# Designing a minibinder against a Methanosarcina thermophila acetyltransferase

This site poses a mixed chemical problem: a binder must pair with the backbone of an exposed β-strand, cover the nonpolar side chains beside it, and accommodate the charges around them. The target is a GNAT family acetyltransferase from Methanosarcina thermophila. All structures and binding outcomes here come from computation, and none is measured.

Target sequence: MDSPKSFVRVAYNQSKNIIIGVAVSSIISEYPWSKKYGVIADIVVDSNFRRMGVGKKLVEDAENLLKTNFVKDIFIEINNDNTISKSFFSKLSYRIISVTACKRID

Starting binder, 68 residues: DEINELIASLEKLDEENASEAIAKILKLIESGGIEKFFEKIQEAKEKAKKEGEDPFIIIIEISELANQ

This is the structural model for those sequences.
Amino acid sequence: MDSPKSFVRVAYNQSKNIIIGVAVSSIISEYPWSKKYGVIADIVVDSNFRRMGVGKKLVEDAENLLKTNFVKDIFIEINNDNTISKSFFSKLSYRIISVTACKRID
Amino acid sequence: DEINELIASLEKLDEENASEAIAKILKLIESGGIEKFFEKIQEAKEKAKKEGEDPFIIIIEISELANQ
């Protein structure tokens, strides 16, 4: 089984000398005959730096990195009740293509 | 000092977001990647300065630490 190729990038603010965000993405190729796709697995931004473009820059960087590796389809998973993330990615031209529903049975 | 401040900022991000990815990064840094992490920061700062980029948000590659 091939290991997925993962990328870890951090956003650094030089004036305060701190890390203000992290992005984790991966290239997935589950079978030799299938096309590769990308996953943005995690985007984290310092709460004091939100709405300052950090998240957008991290996503754009991840998209360019995936594009350089010949990946065209990029997937993310967003919890349905996370309205902030849904709005954020919608503004970056991400579209919902599926939903997962569950029922707990006692 | 400068390294301790950087590590503390990652710890804050972990606490705020309960991120498994950040926790793994902190572990890798503690286990032998501190100097390499700092080197990556210095490299990115020099590149941004040379290219005249806005230092508000500098993107730094640390994938090697995560792929061990």

Each round mutates the reference, meaning the best binder so far.

Round 1. Q: If Ser9Val, Asn17His, Phe56Gln and Asn67Asp are made, does binding suffer? A: Yes, predicted binding suffers, so the reference stays. Binder positions 9, 17 and 67 all lose steady contact, including hydrogen bonds to the backbone of target Ile19 and Ser6. Gln56 gives up packing on target Phe49 and Met52 and pairs with the Gln14 backbone. The losses probably add up, but none is isolated.

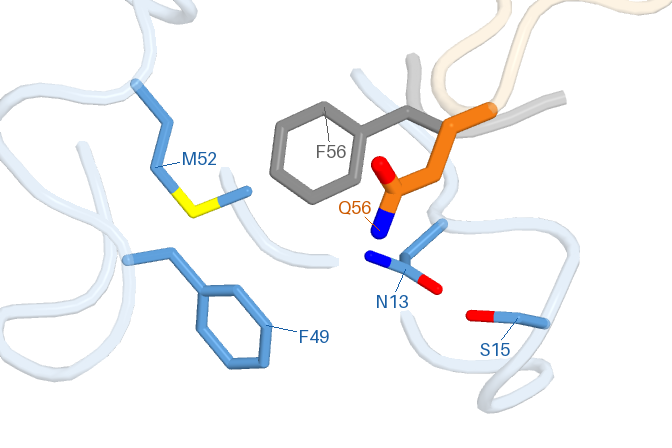
Phe56Gln near target Asn13, Phe49 and Met52, with the old side chain gray, the new one orange and target residues blue. In every panel, a dashed line is a polar contact in that particular model; the description keeps to bonds found in a majority of the models.

Round 2. Q: Does the variant with Glu5Leu and Phe56Glu retain less affinity than the reference? A: No, it is predicted to hold more, and becomes the reference. Leu5, in the first helix, only grazes the target. Loop residue 56 trades packing on target Phe49 and Met52 for hydrogen bonds with Asn13 and the Gln14 backbone. A polar side chain may suit this spot, though the two mutations share the credit.

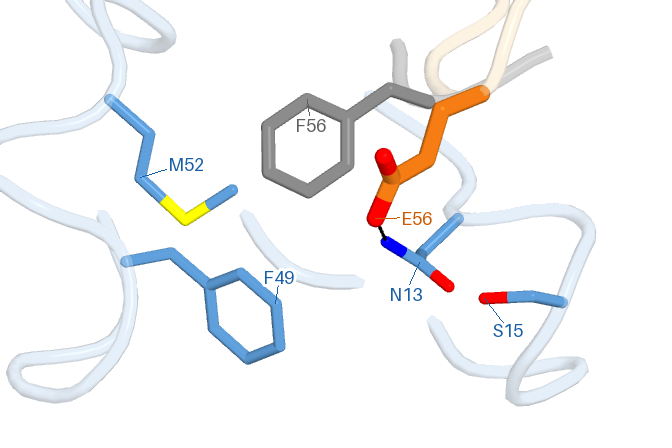
Phe56Glu near target Asn13, Ser15, Phe49 and Met52.

Round 3. Q: I need a binder at least as good as the reference. Does Ile22Val clear that bar? A: Yes, it roughly matches it in the prediction, but is not kept. The shorter side chain in the second helix still touches target Val22 but leaves Val44, while binder Ala21 meets target Val24, perhaps compensating.

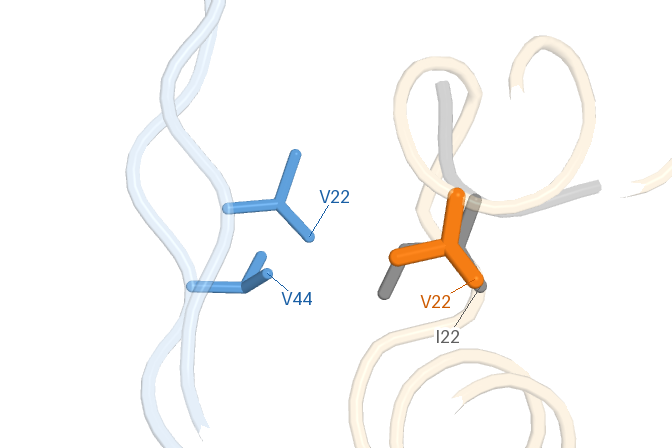
Ile22Val beside target Val22 and Val44.

Round 4. Q: Would binding suffer with Glu16Thr and Ile62Phe? A: Yes, modelled binding weakens, and both are dropped. Binder Glu16 hydrogen-bonds to target Ser47, despite the like charge of nearby Asp46, whereas Thr16 makes no steady contact. Phe62 keeps the isoleucine's contacts with target Val8 and Val10. Either the lost bonds or the ring's bulk could be responsible.

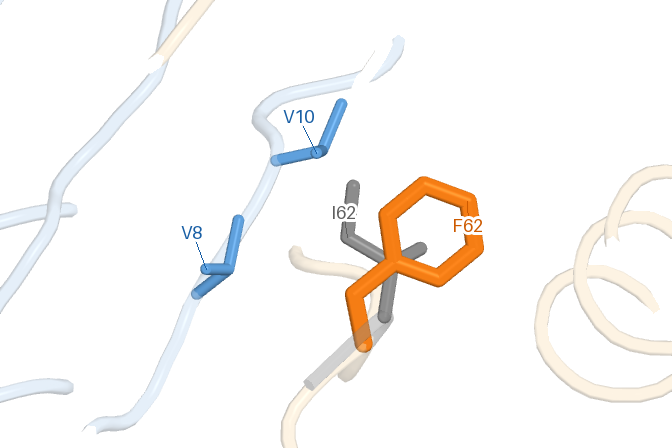
Ile62Phe beside target Val8 and Val10.

Round 5. Q: Do Leu10Glu, Lys12Phe, Ile59Val and Glu61Lys leave less affinity than the reference has? A: Yes, far less is predicted, and the set is discarded. The binder shifts position. Glu10 loses the leucine's contact with target Ile19, and Phe12 exchanges a salt bridge with target Asp46 for contacts around Phe88. Val59 stays packed, but Lys61 faces target Arg9 with a like charge. Disrupting both salt bridges plausibly contributes.

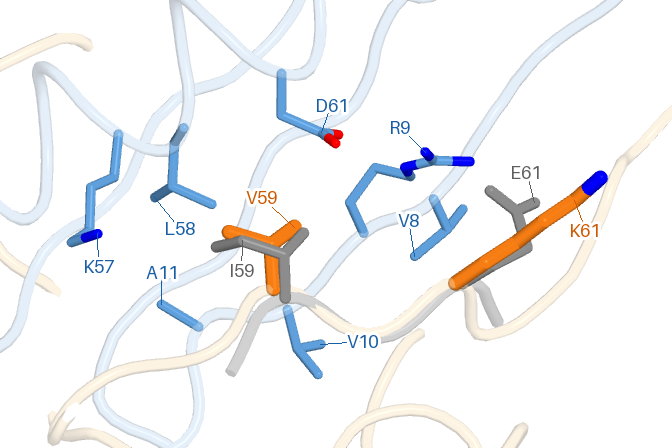
Ile59Val and Glu61Lys near target Arg9, Lys57, Leu58 and Asp61.

Round 6. Q: Is Glu61Asp at least as good as the reference? A: Yes, it surpasses it in the prediction and takes its place. This strand residue keeps its salt bridge with target Arg9 using a side chain one carbon shorter. Binder Ile58, Ile59 and Asn67 gain contacts with target Tyr12, Arg9 and Ser6 respectively, though binder Ile25 leaves target Val8. The shorter acid may let the strand seat better.

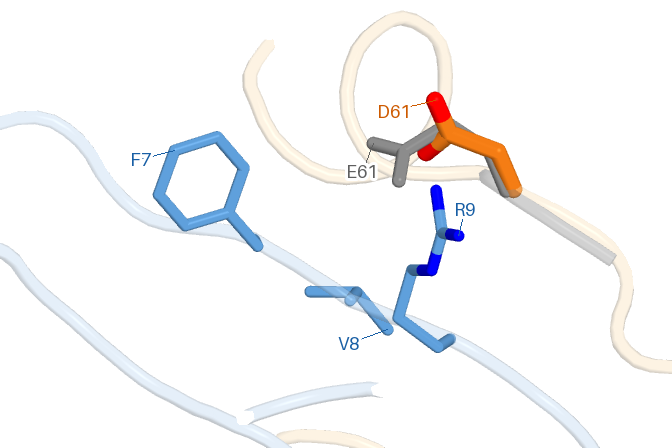
Glu61Asp near target Phe7, Val8 and Arg9.

Round 7. Q: If Ser9Ala, Lys12Arg, Asp54Glu and Ser63Asn are made, does binding suffer? A: Yes, severely in the model, so none is kept. Ala9 lacks the hydroxyl to bond with the target Ile19 backbone, Glu54 loses a hydrogen bond to target Gln14, and Asn63 loses backbone pairing with target Val8. Arg12 preserves the salt bridge, so the missing hydrogen bonds are the likelier cause.

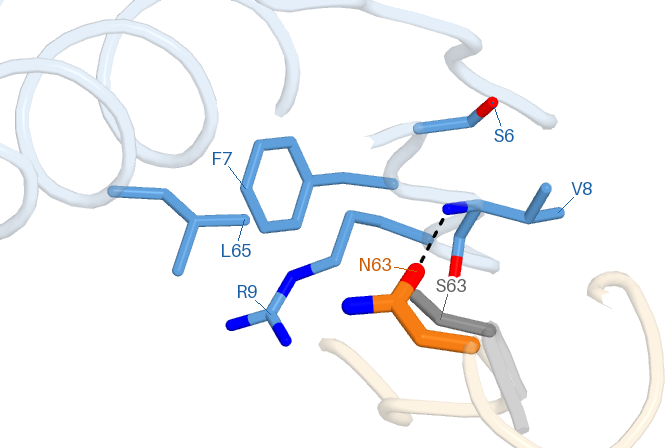
Ser63Asn near target Ser6, Phe7 and Val8.

Round 8. Q: Does the variant with Glu2Arg, Ile22Val, Ile58Val and Ile60Val retain less affinity? A: No, its computed affinity is higher, and it becomes the reference. Arg2 hydrogen-bonds to target Tyr12, where glutamate had no steady partner. Val58 and Val60, well suited to a strand, keep their backbone pairing but stop packing on that tyrosine. Binder Val22 still touches target Val22. Ile22Val alone was neutral earlier, which suggests the other mutations matter, without singling one out.

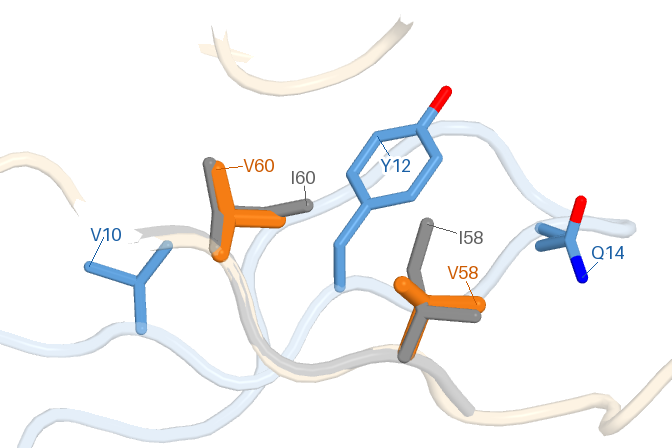
Ile58Val and Ile60Val beside target Val10, Tyr12 and Gln14.

Round 9. Q: Does the pair Leu6Val and Lys24Arg meet the bar set by the reference? A: Yes, it is predicted to be about equal, and the reference stays. Val6 keeps target Ile19 but loses Tyr12 and Ile18, contacts that appear dispensable. Binder position 24 has no steady partner either way.

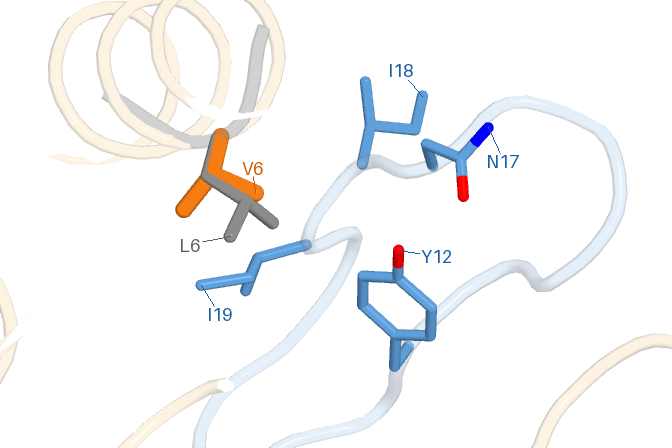
Leu6Val near target Tyr12, Ile18 and Ile19.

Round 10. Q: Would Leu65Pro hurt binding? A: Yes, predicted binding falls sharply, and it is rejected. Neither residue steadily touches the target, but proline lacks the amide hydrogen a helix uses and probably distorts the binder's last helix. Consistent with this, neighbouring Ala66 and Asn67 lose their contacts with target Val8 and Ser6.

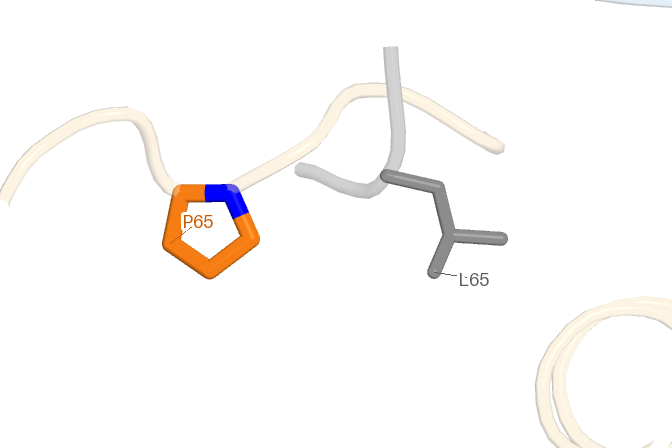
Leu65Pro, with the old binder laid onto the new pose and no target residue close enough to draw.

Round 11. Q: Does Leu6Val alone retain less affinity than the reference? A: No, it is expected to retain about the same, and is not adopted. Packing again narrows to target Ile19, while binder Leu5 and Val58 pick up target Asn17 and Tyr12. A smaller nonpolar residue seems sufficient here.

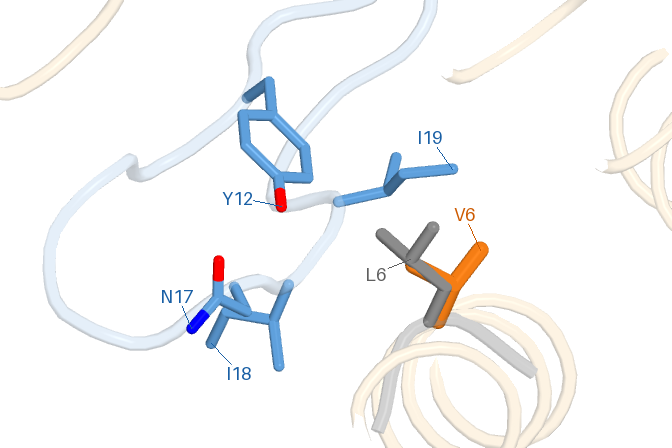
Leu6Val beside target Tyr12, Asn17, Ile18 and Ile19.

Round 12. Q: Does Lys47Arg measure up to the reference? A: Yes, the two are about level in the model, so the reference stands. This third-helix position keeps its positive charge and has no steady target contact before or after.

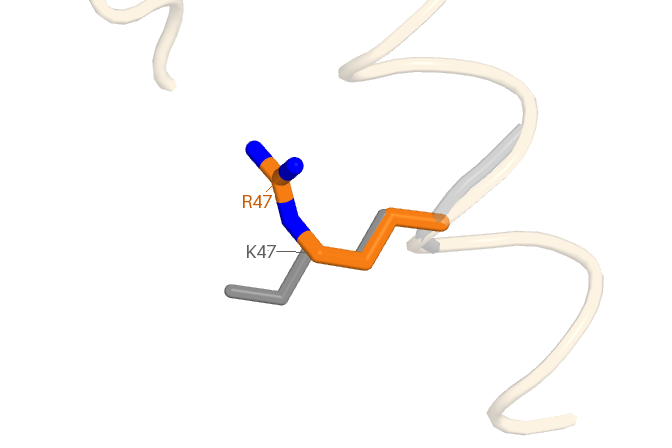
Lys47Arg, with no target residue near enough to show.

Round 13. Q: If Leu6Thr, Glu16Tyr, Ile41Phe and Ile57Glu are made, does binding suffer? A: Yes, the predicted loss is large, and all are dropped. The pose moves: Thr6 loses its nonpolar contacts, Tyr16 loses the bonds to target Ser47, and binder Ser9 leaves target Ile19. Phe41 keeps target Tyr12 and adds Gln14. Glu57 loses packing on target Ala11 and puts a charge beside Ile20, which is probably unfavorable, though not tested alone.

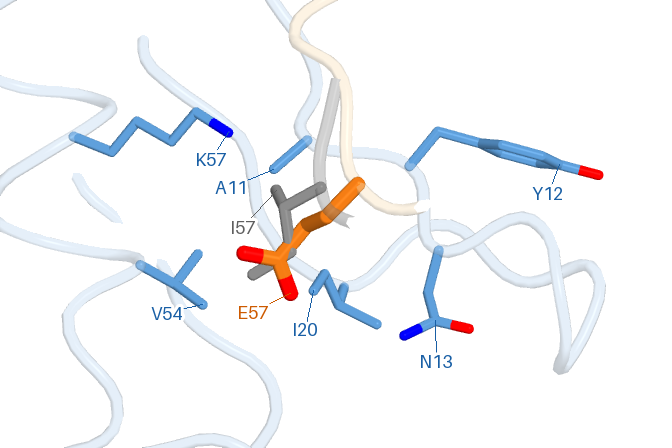
Ile57Glu near target Ala11, Ile20, Val54 and Lys57.

Round 14. Q: Does Lys27Ser leave less affinity than the reference has? A: No, predicted affinity is about the same, and the reference is unchanged. Neither side chain at this second-helix position steadily contacts the target, which likely explains why the charge can go.

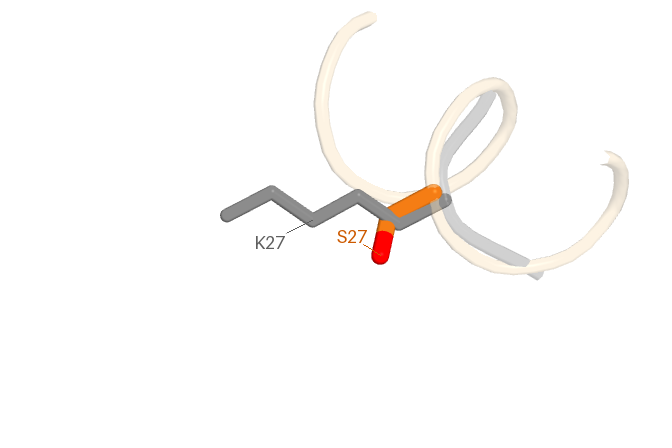
Lys27Ser, with no target residue within drawing range.

Round 15. Q: I need to match the reference. Do Ile41Val, Glu56Phe, Ser63Pro and Ala66Ile get there? A: No, they fall far short in the prediction and are discarded. Val41 and Ile66 still pack on target Tyr12 and Val8 respectively, but Phe56 loses the hydrogen bond to target Asn13. Pro63, unable to donate a backbone hydrogen bond, loses target Phe7 and Val8 altogether. It is a strong suspect, though not isolated.

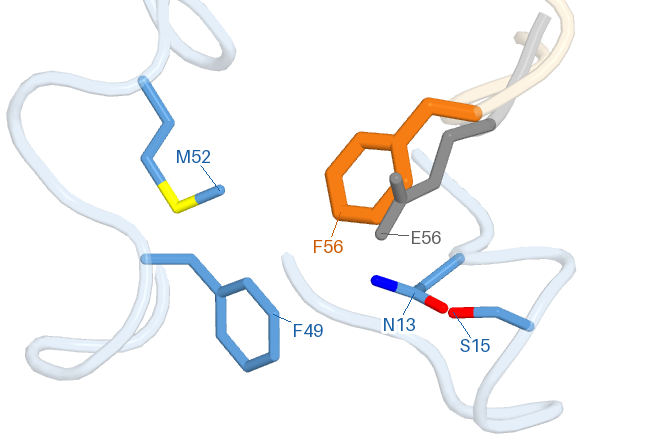
Glu56Phe near target Asn13, Ser15, Phe49 and Met52.

Round 16. Q: Would binding suffer with Glu39Ala? A: No, it holds about steady in the model, and the mutation is left out. Alanine suits a helix, and this third-helix glutamate has no steady target contact to lose.

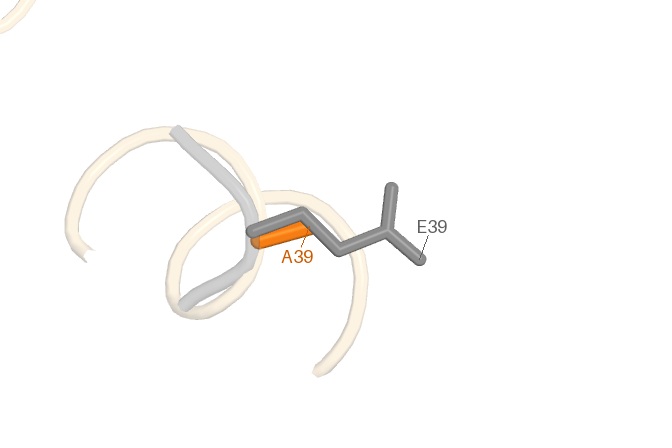
Glu39Ala, with no target residue close enough to draw.

Round 17. Q: Does Leu28Tyr retain less affinity? A: No, computed affinity is much the same, and the reference remains. Like the leucine, the larger ring in the second helix finds no steady partner on the target.

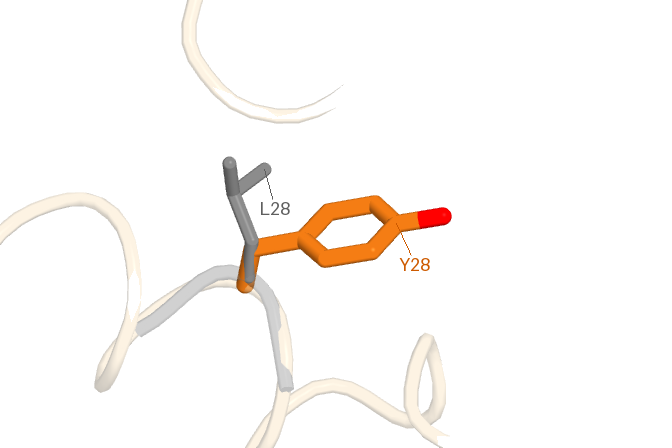
Leu28Tyr, with no target residue near enough to show.

Round 18. Q: Do Ile41Glu, Lys45Arg, Pro55Gln and Asp61Pro clear the bar? A: No, they are predicted to fall far below it and are rejected. The model cannot place this variant reliably, so its contacts are unknown. In the reference, binder Ile41 covers target Tyr12, Lys45 and Pro55 meet target Gln14, and Asp61 pairs with target Arg9. A charge replacing nonpolar packing and a proline in the strand are both plausible causes.

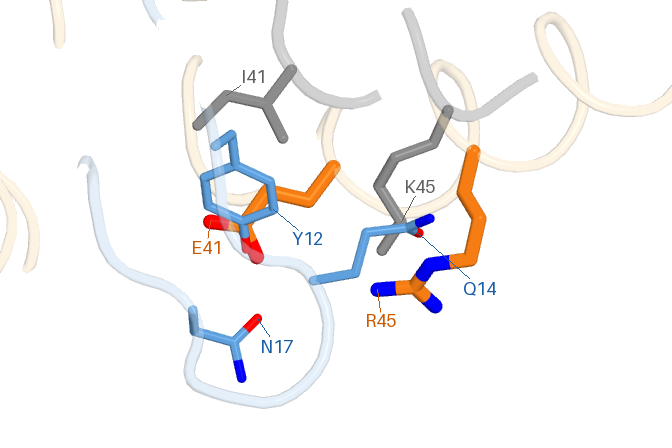
Ile41Glu and Lys45Arg near target Tyr12, Gln14 and Asn17, with the variant laid onto the earlier design's pose.

Round 19. Q: If Leu10Val, Phe37Leu, Pro55Ala and Ser63Thr are made, does binding suffer? A: No, predicted binding holds about steady, and the reference stays. Val10 still packs on target Ile19, though Leu37 only brushes it. Ala55 keeps the backbone bond to target Gln14, and Thr63, with a hydroxyl like serine's, keeps the bonds to target Val8. Binder Asn67 loses its bond to target Ser6 at no evident cost.

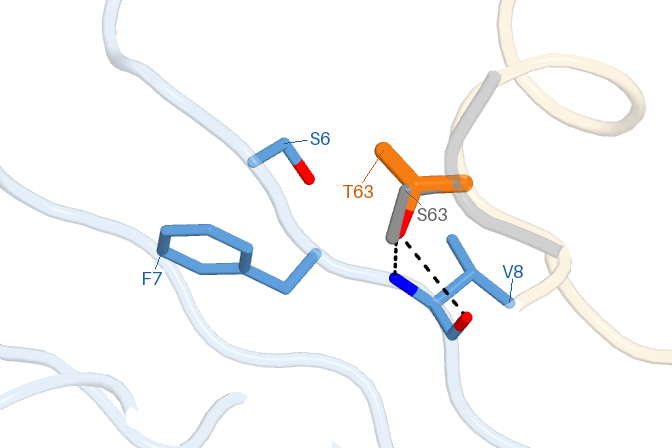
Ser63Thr beside target Ser6, Phe7 and Val8.

The best design is the round 8 reference, which carries Glu2Arg, Glu5Leu, Ile22Val, Phe56Glu, Ile58Val, Ile60Val and Glu61Asp. It is predicted to bind far better than the start, with a confidently modelled interface.

Final binder: DRINLLIASLEKLDEENASEAVAKILKLIESGGIEKFFEKIQEAKEKAKKEGEDPEIVIVDISELANQ

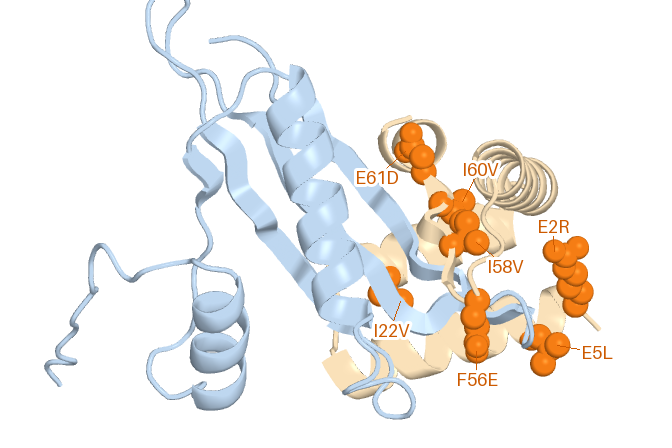
The final complex, with the target pale blue, the binder pale orange and side chains that differ from the start as orange spheres.

What does this target want? The predictions favor backbone pairing from binder positions 56, 58, 60 and 62 to target Gln14, Tyr12, Val10 and Val8, with branched nonpolar side chains at 57 to 60 and at 62. They favor aspartate at 61 against target Arg9, and serine or threonine at 63 against target Val8. Nonpolar binder residues at 6, 10 and 13 cover target Ile19, and another at 41 covers target Tyr12.

Around this core, the favored designs use binder Arg2, Ser9, Lys12, Glu16 and Glu56 to bond with target Tyr12, Ile19, Asp46, Ser47 and Asn13 respectively, although these are only varied in combinations. The substitutions tried at binder positions 24, 27, 28, 39 and 47 make little predicted difference. The predictions argue against proline in the strand or last helix and, less directly, against a positive charge facing target Arg9 or acids in place of nonpolar contacts.